User: I have an oxidoreductase from an Anaerolineae bacterium, possibly just one domain, and a nanobody designed against it. How does the starting design sit?

Target: MSETLYELAGGAAGMQRLASIFYRYVFNDPLMVPLFENPDDDHVGRMALFLGEYFGGPREHTKQRGGFYTAVAVHQPLSISDAQRDRWINYMMAACEEANLPQVVIDAFTPFIYSGAHAAQRNSRNGF

Starting nanobody: EVQLVESGGGLVQAGGSLRLSCVASGIDIEDDTLAWYRQPPGNERDWVATIFYDMLLYADSVKGRFTVSRDNAKNTLYLQMNSLEPEDTATYYCWDIHRFIWGQGTLVTVSS

Folding the sequences together gives this model.
Amino acid sequence: MSETLYELAGGAAGMQRLASIFYRYVFNDPLMVPLFENPDDDHVGRMALFLGEYFGGPREHTKQRGGFYTAVAVHQPLSISDAQRDRWINYMMAACEEANLPQVVIDAFTPFIYSGAHAAQRNSRNGF
Amino acid sequence: EVQLVESGGGLVQAGGSLRLSCVASGIDIEDDTLAWYRQPPGNERDWVATIFYDMLLYADSVKGRFTVSRDNAKNTLYLQMNSLEPEDTATYYCWDIHRFIWGQGTLVTVSS
Repeated sequence: MSETLYELAGGAAGMQRLASIFYRYVFNDPLMVPLFENPDDDHVGRMALFLGEYFGGPREHTKQRGGFYTAVAVHQPLSISDAQRDRWINYMMAACEEANLPQVVIDAFTPFIYSGAHAAQRNSRNGF
Repeated sequence: EVQLVESGGGLVQAGGSLRLSCVASGIDIEDDTLAWYRQPPGNERDWVATIFYDMLLYADSVKGRFTVSRDNAKNTLYLQMNSLEPEDTATYYCWDIHRFIWGQGTLVTVSS
């Protein structure tokens, strides 16, 4: 059996659910809200497409560099604090649990969550 | 049949360099999310690096010393390891995250 992580995570619906839960946490946290200047942007949809490709789903988000970083960097003039970075990590980990992702998916995703959040923070401090 | 085969391991002195290769057959890895993991003797498998399109992610312990890359024409994932330390001694595995396919591993031993 060679299911992809995408299929194990519930496919497109699973990606949408994960991203929806994550952004619900983020938009209810006053510390995090300033990082996302335009709440009318489809942050959930963009993240879901990016995560789908990352896990082996359809290539609907091809060639878009830093889709994960783009969602964070929408507020590029702002420096991301250590607390904001840590909240991002914690909310994504909590969203994985609430979405009932299989542990094998969470384990494969965890390096991206930590390394990606730190990279986004570094980019924000260097003036990207 | 789908296979990933690592090579390039061996014995090297601290401060040295090695380049590991992971050749895929039975699949095209061009746009796959690919990773290197390592398992030090008697320990659990640790994440080393991930490549997805132009996105490159590294564990803190190897950042600045290791570089992941791929050559799609050769269907091969690479790990360039510089400034090797004894703590880098491990069996190194490549992994196609999309398919849960692991290679058999290649042993790297760094002597002090």

Model: All structures and binding effects here come from computation, not experiment. Numbering runs sequentially along each chain, not by an antibody scheme.

The nanobody's CDR1 places T33 against target Y54 and forms a salt bridge from D31 to target R59. In CDR2, F52 rests on target F50, E53 and Y54, while M55 and L57 cover target F112. Framework W47 meets target P111 and S115. CDR3 reaches the target's N-terminal stretch with I97 and F100, and its H98 hydrogen-bonds to the target backbone. Each variant is compared with the template, the best design so far, and all replacements are in the binder.

User: What happens with F52Y and R99H?

Model: This variant is predicted to bind worse. The tyrosine keeps target Y54 and reaches F68, but leaves F50 and E53, perhaps because its hydroxyl shifts the ring. Binder Y53 and D54 find target F68 and Y69, respectively. Neither residue at 99 touches the target steadily.

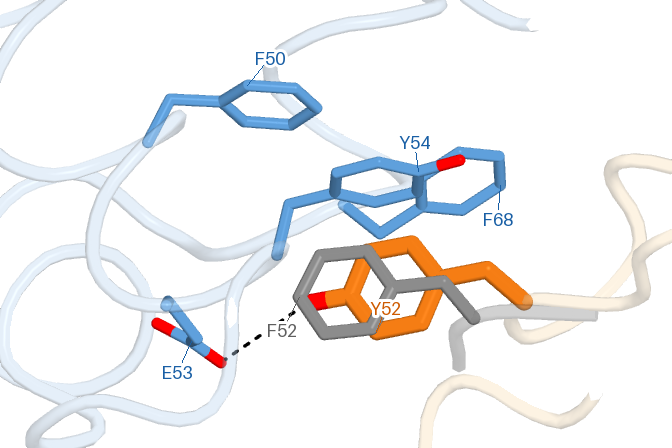
F52Y beside target F50, E53, Y54 and F68, with the old side chain gray, the new one orange and target residues blue. The close-ups each come from a single predicted structure, whose polar contacts are dashed; the description keeps to bonds found in a majority of the models.

User: And L57D, in CDR2?

Model: Predicted binding is far worse. The leucine lies against target F112 and S115, whereas the aspartate variant has no reliable modelled position. Burying a charge beside an aromatic ring is probably costly.

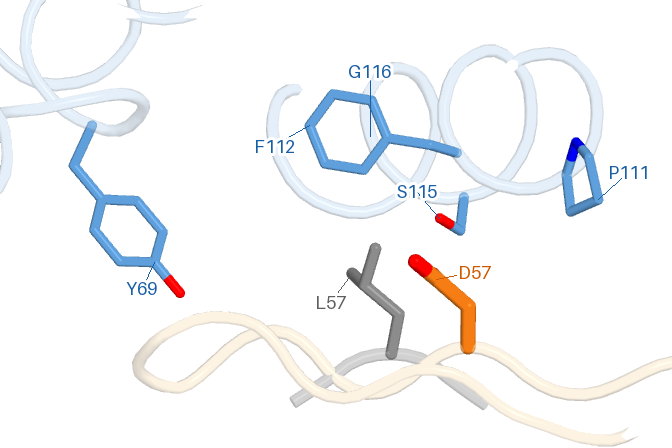
L57D with target Y69, P111, F112, S115 and G116.

User: How about F52I with D54N?

Model: The pair is predicted to bind far worse, and its placement is uncertain. Binder D54 has no steady contact to lose, so I suspect the removal of the ring from target F50, E53 and Y54, though the two effects aren't separated.

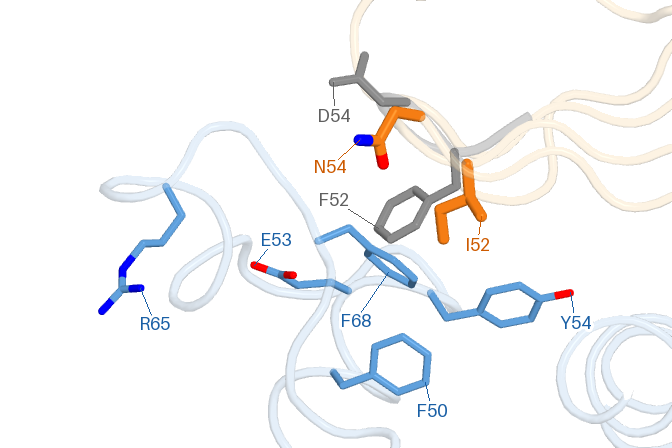
F52I and D54N with target F50, E53, Y54, R65 and F68.

User: What do Y58K and I97V do?

Model: They are predicted to bind about as well as the template. Position 58 only grazes target S115 either way, and valine at 97 still meets target L5. New contacts, from binder T50 to target Y54 and binder Y53 to target T62, bring no net gain.

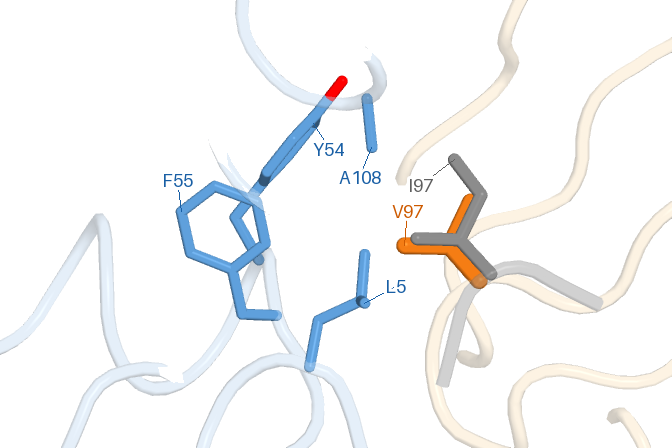
I97V with target L5, Y54, F55 and A108.

User: What about F52Y by itself?

Model: Alone, it is predicted to bind far worse. The ring again keeps target Y54 but loses F50 and E53. Binder D54 gains target Y69, while binder F100 leaves target T4. This largely nonpolar site seems to have no good place for a hydroxyl. The contacts don't explain the smaller loss alongside R99H.

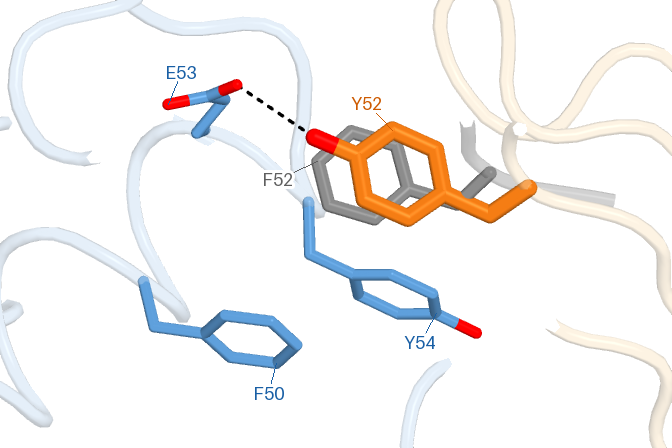
F52Y with target F50, E53 and Y54.

User: How does T33I fare in CDR1?

Model: It is expected to bind far worse, with no dependable binding geometry. Threonine both touches target Y54 and hydrogen-bonds to its backbone. Isoleucine is larger and has no hydroxyl, so crowding or a stranded backbone group could be responsible.

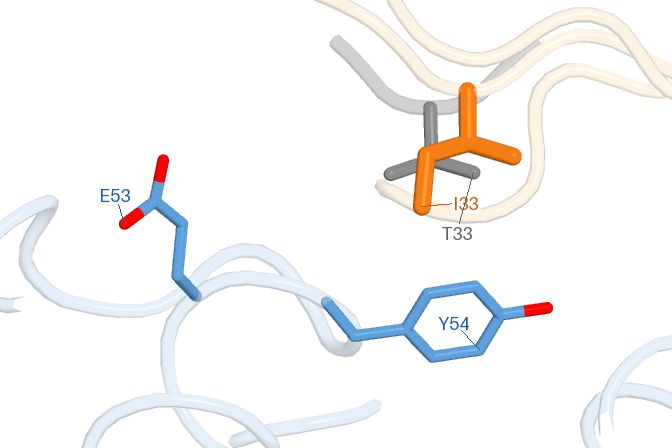
T33I with target E53 and Y54.

User: And F52V?

Model: The prediction is far worse binding, with the nanobody's position unresolved. Valine is hydrophobic, but probably too short to span target F50, E53 and Y54 as phenylalanine does.

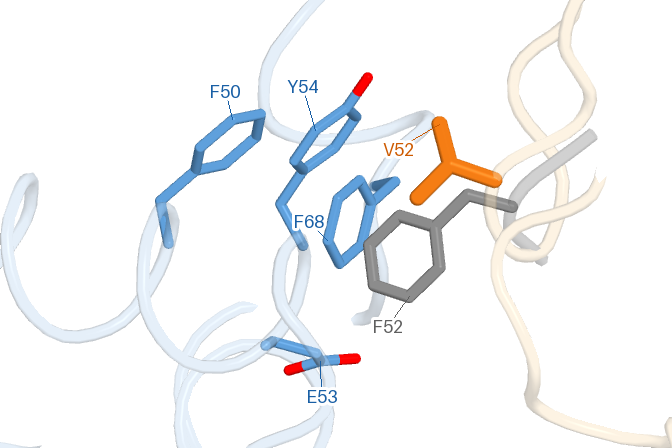
F52V with target F50, E53, Y54 and F68.

User: What does D31E change?

Model: Predicted binding stays about the same. Glutamate preserves the packing and salt bridge with target R59, whose flexible side chain can presumably accommodate the extra length.

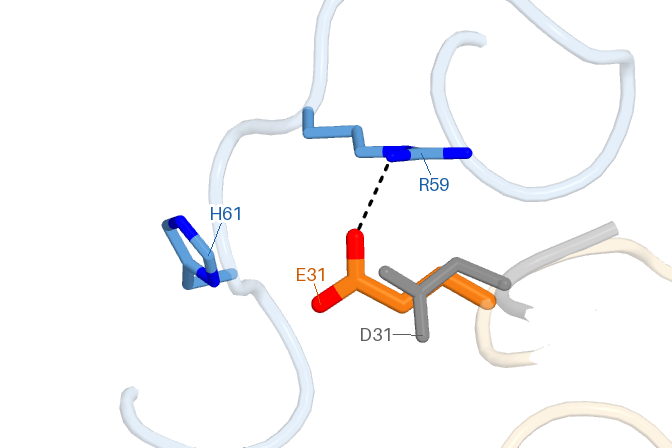
D31E with target R59 and H61.

User: Suppose F52V is combined with M55Y.

Model: That variant is predicted to bind far worse and finds no convincing fit. Methionine normally contacts target Y54 and F112. F52V alone already causes a large loss, so this shows only that the tyrosine doesn't rescue it.

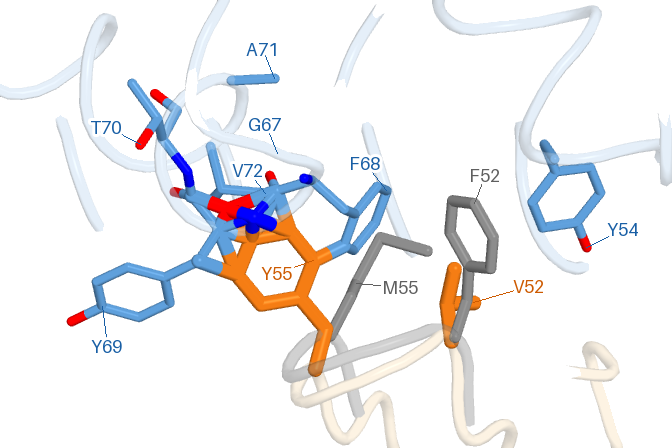
M55Y and F52V with target Y54 and the stretch from G67 to V72.

User: What about Y53T and L57A?

Model: Together they are predicted to bind far worse. Threonine gives up the tyrosine's hydrogen bond to target R59 and only brushes E53 and T62. Alanine keeps target F112 but loses S115. Binder M55 also leaves target Y54, and binder F100 leaves target E3 and T4. The smaller side chains seem to loosen the interface, though either could dominate.

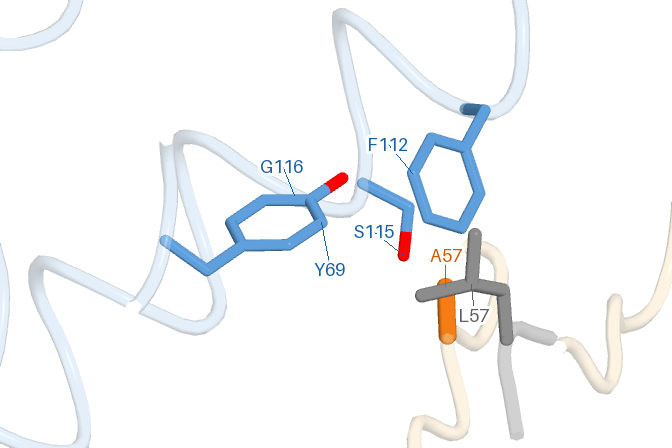
L57A with target Y69, F112, S115 and G116.

User: How does D31N compare?

Model: It is predicted to bind much like the template. The neutral amide loses the salt bridge and scarcely reaches target R59, which suggests that this charge pair contributes little.

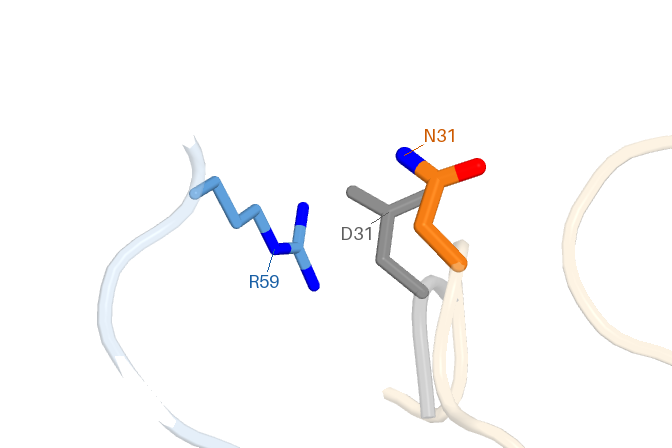
D31N with target R59.

User: And D31Y with T33F?

Model: Far worse binding is predicted, and no trustworthy arrangement emerges. The replacements remove the acid facing target R59 and the hydroxyl facing the backbone of target Y54. Since 31 tolerates modest changes and T33I fares badly, I suspect 33, but a ring at 31 isn't tested alone.

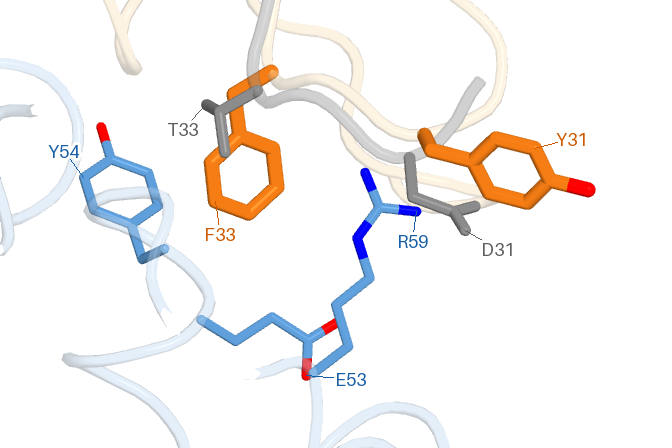
T33F and D31Y with target E53, Y54 and R59.

User: What do I97L and F100N do in CDR3?

Model: They are predicted to bind better, so this variant becomes the template. Leucine keeps target L5 and adds Y54 and F55. Asparagine abandons the phenylalanine's packing on target E3, T4, L5, L8 and V104, just skimming E3. Binder W95 gains target L5, while binder H98 loses its hydrogen bond to target G56. The loop may settle more comfortably, but neither replacement can take sole credit.

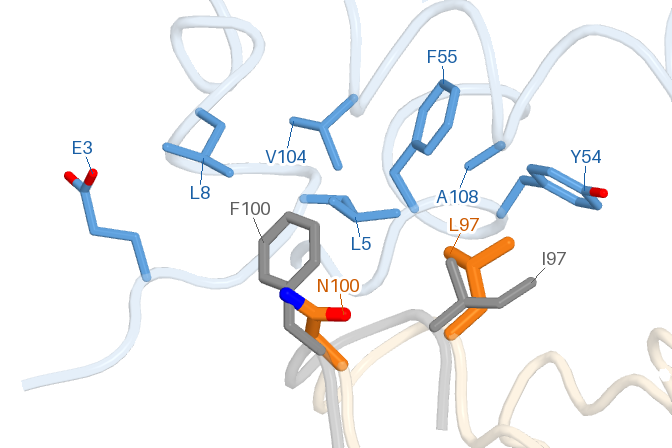
F100N and I97L with target E3, L5, L8, Y54, F55, V104 and A108.

User: On that template, what about D31E and Y58R?

Model: Predicted binding is essentially unchanged. Glutamate makes a salt bridge to target R59, where D31 now uses its backbone for a hydrogen bond. Arginine only grazes target S115, losing the hydrogen bond from the backbone of binder Y58. Binder M55 gains target Y69 and binder N100 gains target L5, to no net benefit. The template stays.

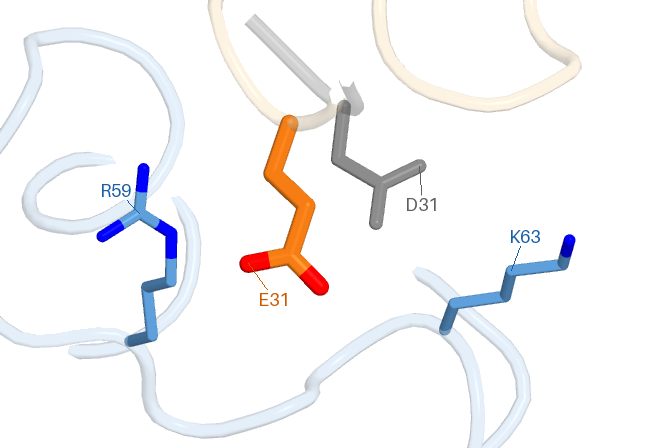
D31E with target R59 and K63.

User: And L97V?

Model: This is predicted to bind about equally well, so leucine stays. Valine loses target F55 and only lightly touches L5, Y54 and A108. Binder W95 gains target V104 and binder N100 gains target L5, possibly compensating. Leucine's extra packing therefore looks dispensable, hinting that F100N matters in the earlier gain.

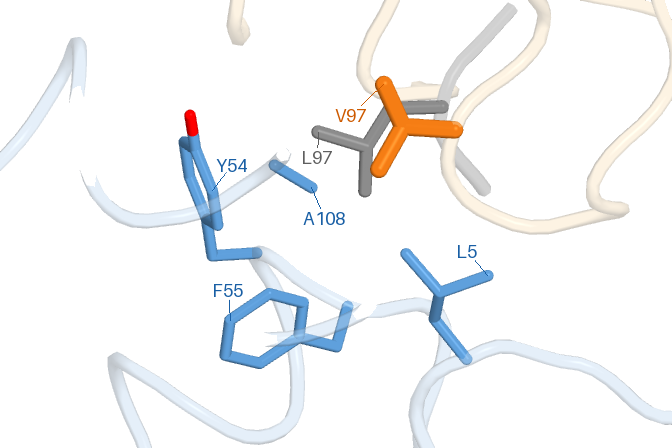
L97V with target L5, Y54, F55 and A108.

User: What does H98Y do?

Model: It is predicted to bind far better and becomes the template. Histidine hydrogen-bonds to the backbone of target E53 and Y54 and rests on F55 and G56. Tyrosine instead lies against target E53, G56 and R59, hydrogen-bonding to R59 and the backbone of G57. Its longer reach and hydroxyl plausibly suit this polar edge. Binder N100 also gains a hydrogen bond from its backbone to target S2.

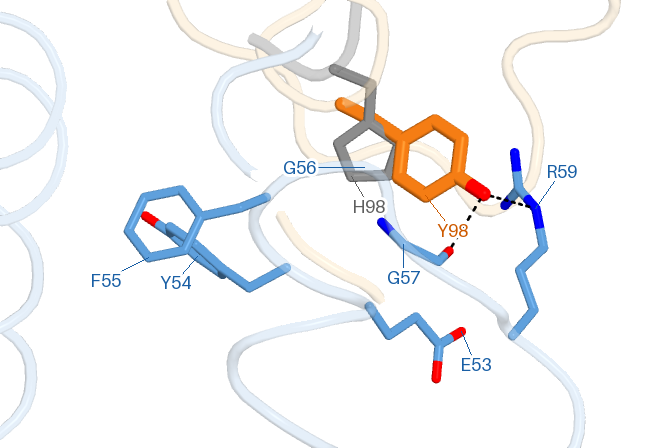
H98Y with target E53, Y54, F55, G56, G57 and R59.

User: Which design is best overall?

Model: The one carrying I97L, H98Y and F100N. It is predicted to bind far better than the start, with a confidently modelled interface.

Final nanobody: EVQLVESGGGLVQAGGSLRLSCVASGIDIEDDTLAWYRQPPGNERDWVATIFYDMLLYADSVKGRFTVSRDNAKNTLYLQMNSLEPEDTATYYCWDLYRNIWGQGTLVTVSS

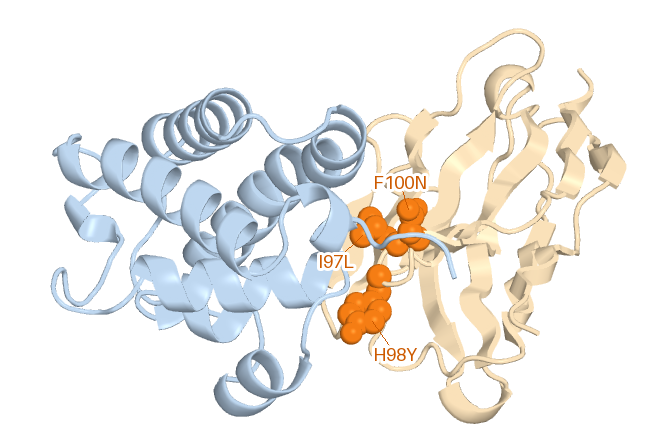
The final complex, with the target pale blue, the binder pale orange and side chains that differ from the start as orange spheres.

User: So what does this target want from a binder?

Model: The predictions favor a close fit around target Y54. That means phenylalanine at binder 52, against target F50, E53 and Y54, and threonine at binder 33 to hydrogen-bond with the backbone. They also favor keeping binder L57 on the helix bearing target F112 and S115. Binder W47, Y53, M55 and W95 complete the surface, though none is tested alone.

In CDR3, the clearest predicted gain comes from tyrosine at 98, reaching target G57 and R59. Position 97 accepts an aliphatic side chain near target L5, and asparagine suits 100, at least beside leucine or valine at 97. Binder 31 tolerates aspartate, glutamate or asparagine, and 58 appears permissive.

The predictions argue against a hydroxyl or an aliphatic substitute at 52, extra nonpolar bulk at 33, an acid at 57, and shrinking 53 and 57 together.